Side-chain replacements in a nanobody against a cyanobacterial phospholipid-binding protein

The target is a phospholipid-binding protein from Cyanobacteriota.

Target sequence: MQSLVATGHTIRGVCYAKTNYLSQSIAALSAIPPERVGLNGEYDYYGLAKRIKTSFHGQVGREAVKQLTVKQRGSAVILSGQVDTLELLDQLVDLALHTEGTTHVEVHDVQVNVLELAQSVRVA

Starting nanobody, numbered sequentially along the chain: QVQLQESGGGLVQPGGSLRLSCAASGFTLSKSNMYWVRQAPEKGLEWVSTILSGIKLSYYKDSVKGRFTVSRDNAKNTLYLQMNSLKPEDAAQYYCAKGGRIKNGSRPEIDSRGQGTQVTVSS

Co-folded model of the target and the binder:
């Protein structure tokens, strides 16, 4: 399954990272599994979740994700809680999938506050 | 450089159909959220439809639901808007627009659009 499904304001599903030999080779050669690499390269059992949270805060700001929960189960990233727009959720899933150590992202019933936000399109 | 070029507009009678095309270059269309917007004379821009890059969902303004369909052809890097059962109130200059990455907040913004293509509906 490679996409998310919406039922009303609730989004669920699984998105898989692309498989590549570089990720597999890094895991085979490293003493630290990629998902256990911390913020400074050290062993951290929750390293993937911490790197994901840092990426979210840096890219969209802490306020945008304050009601979103990020957990990890091994190399699986689990998202739950709430976000304002589908566009934001789509970007966050993409950021998580491109974080080293992620094999897939599970979206566990994330609520989207506004589905029609694009009604007021702003042109730069 | 990002470029969007709309085509397929024209003159149709009420109840007619048109398919608009939006050829994209300088970026991979399927990796961006894309929008159709329109502008009638002496009016502001009006959102028509959205197609998200990762989520396989499309959204439409209520007045066009069931009549308009947005789609992509990834091989041609082209976005389409199929417009059926056209009404005089659909007459407008139609633009395709590219969404940017969200920064500092949750709200999407348009970072590029084309020059548009005219749709005229006359009885």
């Amino acid at each position: 399954m490679q996409s998310l499904v919406a039922t009303g304001h609730t989004i669920r599903g699984v998105c898989y990272a692309k498989t590549n030999y570089l990720s597999q080779s890094i895991a085979a050669l490293s003493a630290i599994p990629p998902e256990r690499v911390g913020l400074n390269g050290e062993y951290d059992y929750y390293g993937l979740a911490k790197r994901i949270k840092t990426s979210f805060h840096g890219q969209v700001g802490r306020e945008a994700v304050k009601q979103l929960t990020v957990k990890q189960r091994g190399s699986a990233v689990i998202l739950s809680g709430q976000v304002d727009t589908l566009e934001l959720l789509d970007q966050l899933v993409d950021l998580a999938l491109h974080t080293e150590g992620t094999t897939h992202v599970e979206v566990h019933d994330v609520q989207v506050n506004v589905l029609e936000l694009a009604q007021s399109v702003r042109v730069a | 450089q990002v470029q969007l070029q709309e085509s397929g507009g024209g003159l149709v009678q009420p109840g007619g159909s048109l398919r608009l095309s939006c050829a994209a270059s300088g970026f991979t269309l399927s990796k961006s959220n894309m929008y159709w917007v329109r502008q009638a004379p002496e009016k502001g821009l009006e959102w028509v439809s959205t197609i998200l890059s990762g989520i396989k969902l499309s959204y439409y303004k209520d007045s066009v639901k069931g009549r308009f369909t947005v789609s992509r052809d990834n091989a041609k890097n082209t976005l389409y808007l199929q417009m059926n059962s056209l009404k005089p109130e659909d007459a407008a200059q139609y633009y395709c627009a590219k969404g940017g990455r969200i920064k500092n907040g949750s709200r999407p913004e348009i970072d590029s659009r084309g020059q548009g293509t005219q749709v005229t509906v006359s009885s």

All structures and binding outcomes described here are computational predictions, not measurements.

The first step puts tyrosine in place of Leu57 in the binder's CDR2, and the variant ranks worse than the starting sequence. Leucine only grazes target Ala6, and the tyrosine variant cannot be placed reliably on the target, so the contacts offer no explanation.

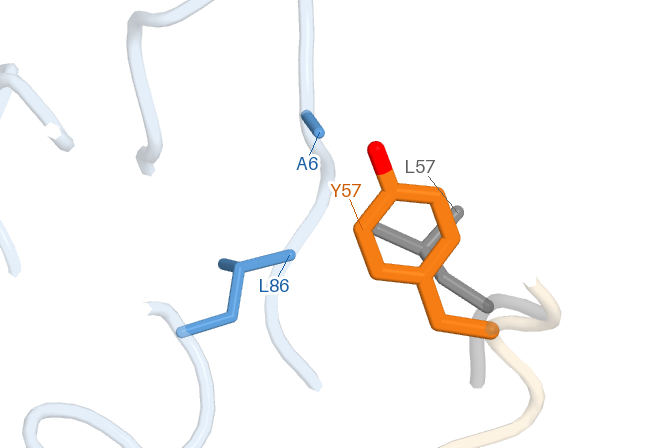
Tyrosine (orange) in place of Leu57 (gray), overlaid on the earlier pose, with target Ala6 and Leu86 in blue. The close-ups each come from a single predicted structure, whose polar contacts are dashed; the text follows the consensus of the predictions, so the two can differ.

Phenylalanine in place of both Ile55 (CDR2) and Ile102 (CDR3), with asparagine in place of Tyr59 (CDR2), is predicted to diminish binding greatly. In the parent sequence, Ile55 rests against target Leu4 and Asp90, Tyr59 against Leu86, and Ile102 against Glu87. No dependable complex emerges, and the effect cannot be assigned to any one replacement.

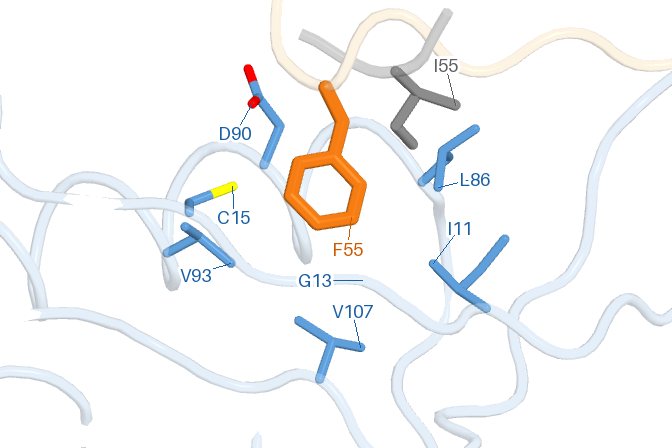
Phenylalanine in place of Ile55, with target residues including Ile11, Leu86, Asp90 and Val93.

With threonine in place of Gly54 in CDR2, the design ranks far better. Glycine offers only a backbone hydrogen bond to target Asp90. Threonine keeps it and adds contact with Val93 and Asp94, probably covering helix surface that glycine leaves bare. This variant becomes the parent sequence.

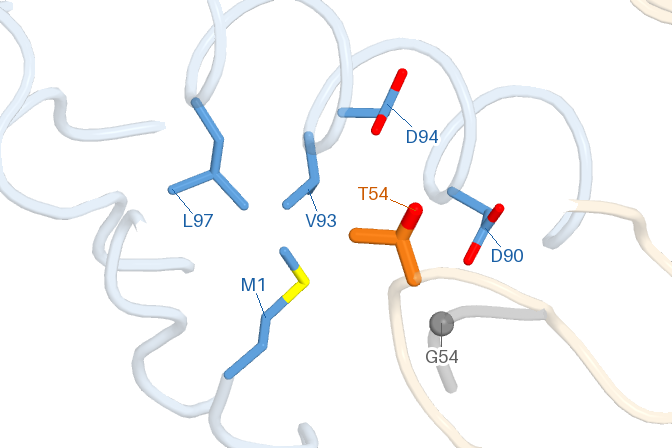
Threonine in place of Gly54, with target Asp90, Val93 and Asp94.

The next step, methionine in place of Leu52 and threonine in place of Leu57, both in CDR2, is predicted to be harmful. Methionine meets the same target residues as leucine: Leu86, Glu87 and Asp90. Leu57 now skims a nonpolar target patch of Leu4, Val5, Ala6, Ile11 and Leu86, where the smaller, more polar threonine reaches only Ala6. That retreat may contribute, as may contacts lost by binder Tyr35, Trp47 and Arg101.

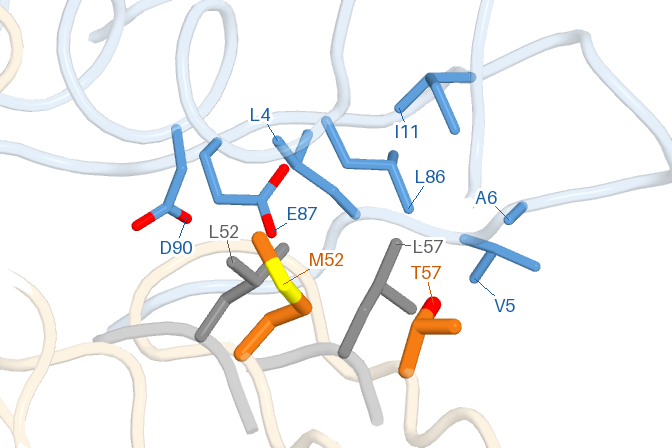
Methionine in place of Leu52 and threonine in place of Leu57, with target Ala6, Leu86, Glu87 and Asp90.

A variant with asparagine in place of Leu52, leucine in place of Tyr59 and glycine in place of Arg107 (CDR3) ranks worse. Positions 52 and 59 each retain only target Leu86, and the tyrosine's hydrogen bond to Glu87, which a leucine side chain cannot make, disappears. Glycine gives up contact with target Ser120, and neighboring binder Ser106 releases Asp84 and Thr85. New contacts by binder Ile55 and Leu57 apparently do not compensate.

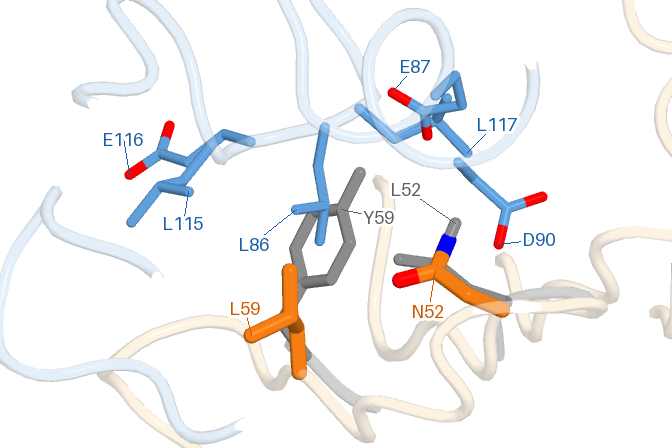
Leucine in place of Tyr59 and asparagine in place of Leu52, with target Leu86, Glu87, Asp90 and Leu115.

Glutamine in place of Arg107 leaves the ranking essentially unchanged. It removes a positive charge near target Arg122, but binder Glu109 and Ile110 lose their contacts with that residue, so the effects may cancel. The parent sequence is retained.

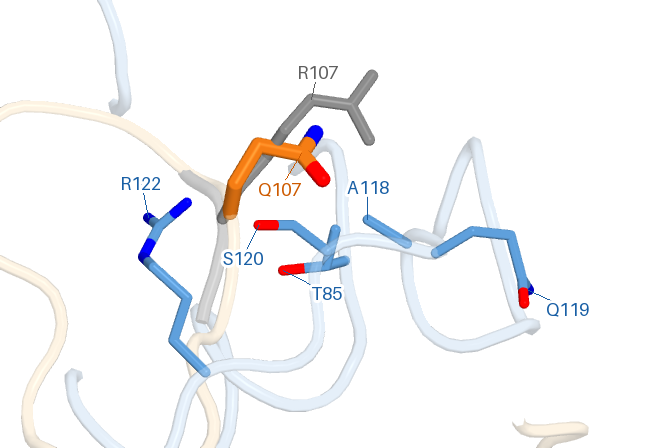
Glutamine in place of Arg107, with target Thr85, Ala118, Ser120 and Arg122.

Alanine in place of Ser53 in CDR2 is predicted to be harmless, though no improvement. Serine's hydrogen bond to target Asp90 gives way to a glancing contact, which suggests that this bond is dispensable. The replacement is not carried forward.

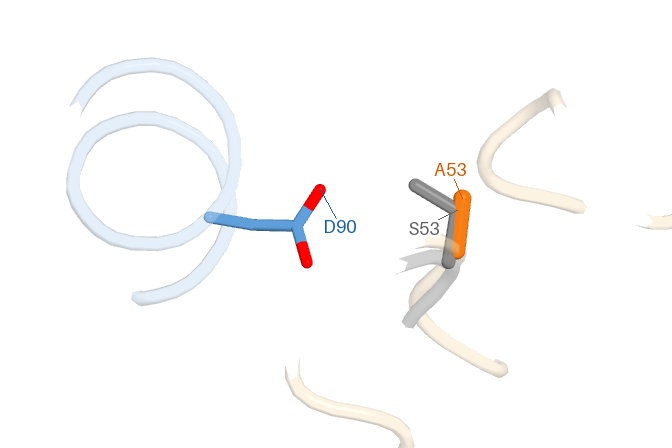
Alanine in place of Ser53, with target Asp90.

Histidine in place of Ser53, combined with serine in place of Arg101 and glutamine in place of Ile102 in CDR3, is predicted to diminish binding. Histidine still hydrogen bonds to target Asp90. Position 101, however, loses its salt bridge to Asp94 and its contact with Gln91, while position 102 loses Leu88 and a backbone hydrogen bond to Gln91. The CDR3 pair is the likelier cause, although neither replacement is isolated.

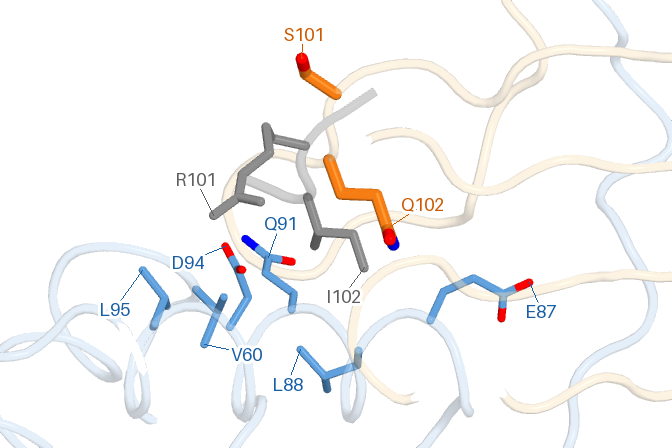
Glutamine in place of Ile102 and serine in place of Arg101, with target Glu87, Leu88, Gln91 and Asp94.

With phenylalanine in place of Leu52, the design ranks level with the parent sequence, which is kept. The ring preserves contact with target Leu86, Glu87 and Asp90 and extends to Leu117, while binder Trp47 and Pro108 lose contacts. The position seems to accept a larger hydrophobic group without profiting from it.

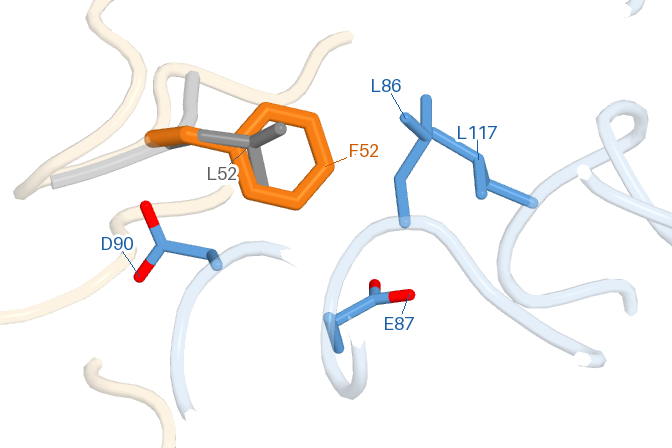
Phenylalanine in place of Leu52, with target Leu86, Glu87, Asp90 and Leu117.

Glycine in place of Lys56 and isoleucine in place of Leu57, both in CDR2, are together predicted to boost binding. Lysine has no lasting partner, and glycine merely brushes target Ser3. Isoleucine settles against Leu4, Ile11 and Leu86, which leucine only skims. Its branching may suit this nonpolar patch, or glycine may let the loop adjust. Both replacements enter the parent sequence.

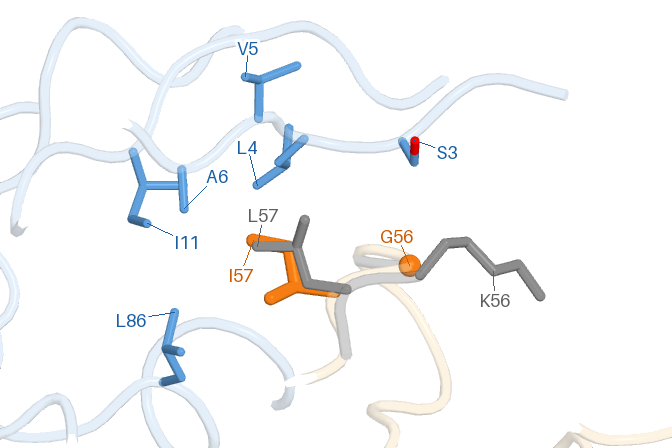
Isoleucine in place of Leu57 and glycine in place of Lys56, with target Ser3, Leu4, Ile11 and Leu86.

Serine in place of both Ile55 and Ile102 ranks far worse. Ile55 lies against target Leu4, Leu89, Asp90 and Val93 and pairs its backbone with that of Leu4. Serine adds a hydrogen bond to Asp90 but forfeits the pairing and most of the packing. Ser102 keeps the backbone bond to target Gln91 while losing Glu87 and Leu88. Hydrogen bonds seem a poor substitute for nonpolar bulk at one or both positions.

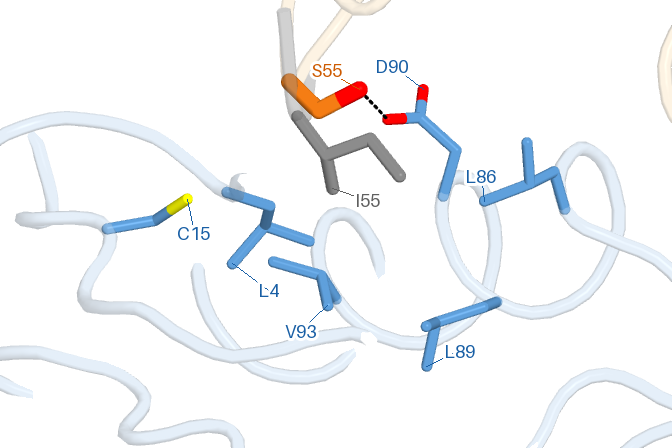
Serine in place of Ile55, with target Leu4, Leu89, Asp90 and Val93.

The following step places aspartate at Ser53, with leucine in place of Gly99 and arginine in place of Lys103 in CDR3, and is predicted to be helpful. All three touch the target only lightly: Asp53 at Asp90, Leu99 at Glu87, and Arg103, much like lysine, around Gln59 and Val60. Serine's hydrogen bond to Asp90 is lost, and binder Asn33 in CDR1 forms one instead. These contacts do not clearly explain the gain. All three replacements join the parent sequence.

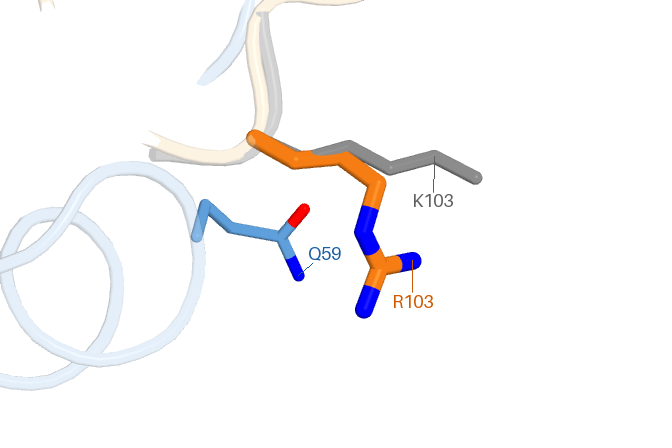
Arginine in place of Lys103, with target Gln59.

Valine in place of Thr54, with isoleucine in place of Glu109 in CDR3, makes no appreciable difference to the ranking. Valine, similar in shape to threonine, still covers target Val93 and Asp94 without the hydrogen bond that threonine now makes to Asp94, so shape may matter more than the hydroxyl. The salt bridge from Glu109 to target Arg122 also vanishes at no evident net cost. Neither replacement is kept.

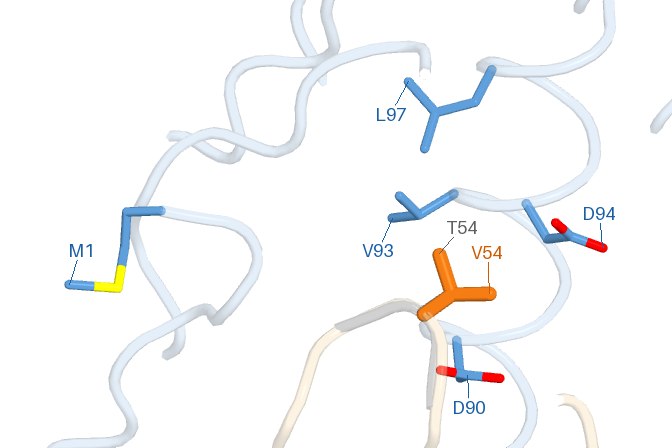
Valine in place of Thr54, with target Asp90, Val93 and Asp94.

Serine in place of Leu52, together with lysine in place of Ser106 and phenylalanine in place of Arg107 in CDR3, is predicted to be very harmful. In the parent sequence, Leu52 lies on the target helix, Ser106 hydrogen bonds to Asp84 and Thr85, and Arg107 leans on Thr85 and Leu117. Lost hydrophobic contact or crowding at position 106 could be responsible, but the variant's placement is too uncertain to tell.

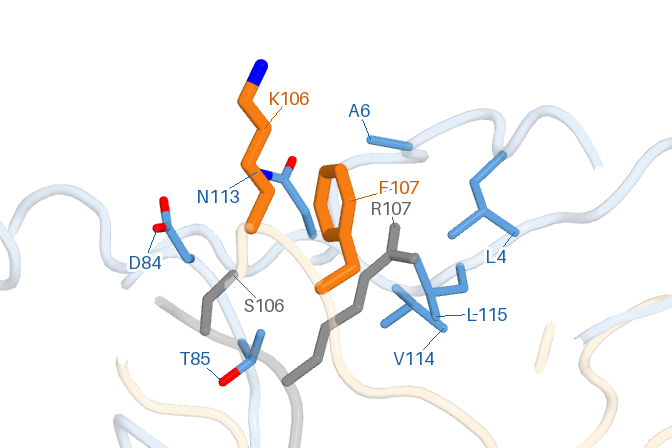
Phenylalanine in place of Arg107 and lysine in place of Ser106, with target residues including Asp84, Thr85 and Leu115.

With threonine in place of Asn33 and glutamate in place of Ile57, the design ranks far worse. No trustworthy binding mode is found. Glutamate would bring a charge to target Leu4, Ile11 and Leu86, which is probably costly, and threonine may not reproduce asparagine's hydrogen bond to Asp90.

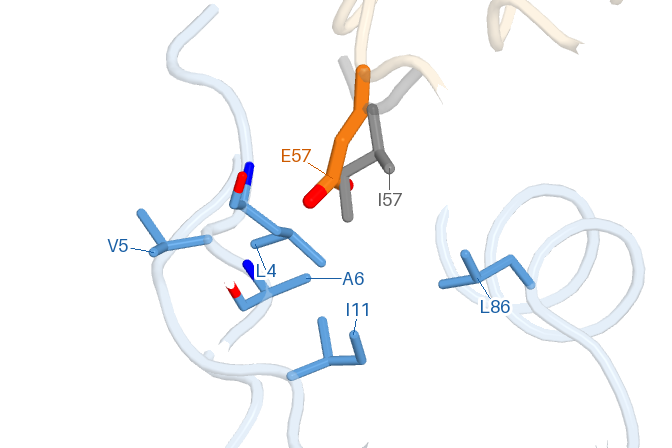
Glutamate in place of Ile57, overlaid on the earlier pose, with target Leu4, Ile11 and Leu86.

Histidine in place of Thr54 and tryptophan in place of Glu109 are predicted to diminish binding sharply. Histidine hydrogen bonds to target Asp90 and Asp94 but loses Val93, while tryptophan touches Arg122 without a salt bridge. Since the isoleucine variant tolerates losing that bridge, a poor fit of histidine or the bulk of tryptophan is the more plausible cause.

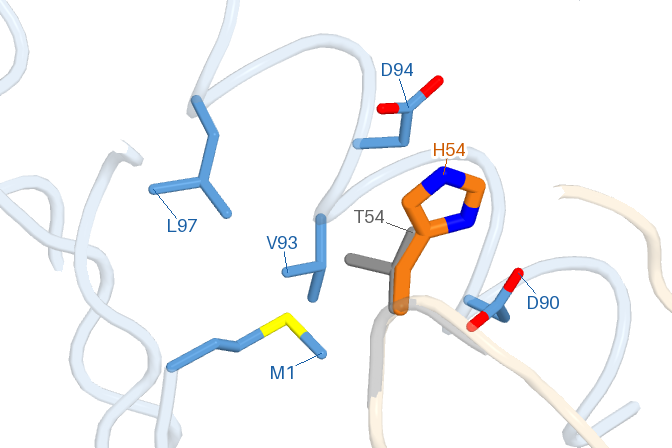
Histidine in place of Thr54, with target Asp90, Val93 and Asp94.

The best design overall carries Asp53, Thr54, Gly56, Ile57, Leu99 and Arg103. It ranks far better than the starting nanobody, and its interface is modelled with confidence.

Final sequence: QVQLQESGGGLVQPGGSLRLSCAASGFTLSKSNMYWVRQAPEKGLEWVSTILDTIGISYYKDSVKGRFTVSRDNAKNTLYLQMNSLKPEDAAQYYCAKLGRIRNGSRPEIDSRGQGTQVTVSS

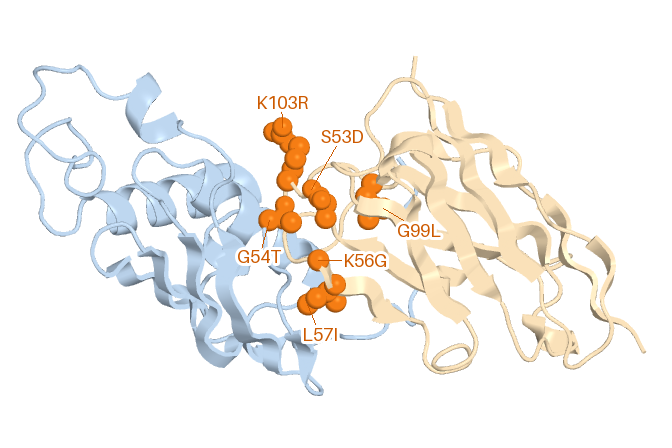
The whole final complex, with the target in pale blue, the binder in pale orange and side chains that differ from the start as orange spheres.

The predictions favor a binder that covers the target helix from Leu86 to Asp94 and the adjoining patch at Leu4 and Ile11. In CDR2, they favor a small branched residue at 54 (threonine or valine), isoleucine at 55 and 57, leucine or phenylalanine at 52, and tyrosine at 59 to hydrogen bond with target Glu87. In CDR3, they favor keeping nonpolar Ile102 against target Leu88 and small, polar Ser106 beside Asp84. Binder positions 53, 107 and 109 tolerate some variation. Tyrosine at 57 is disfavored on its own. Judging from combined replacements, it also seems best to avoid a charge at 57, a ring at 54, and polar side chains at 52, 55 and 102.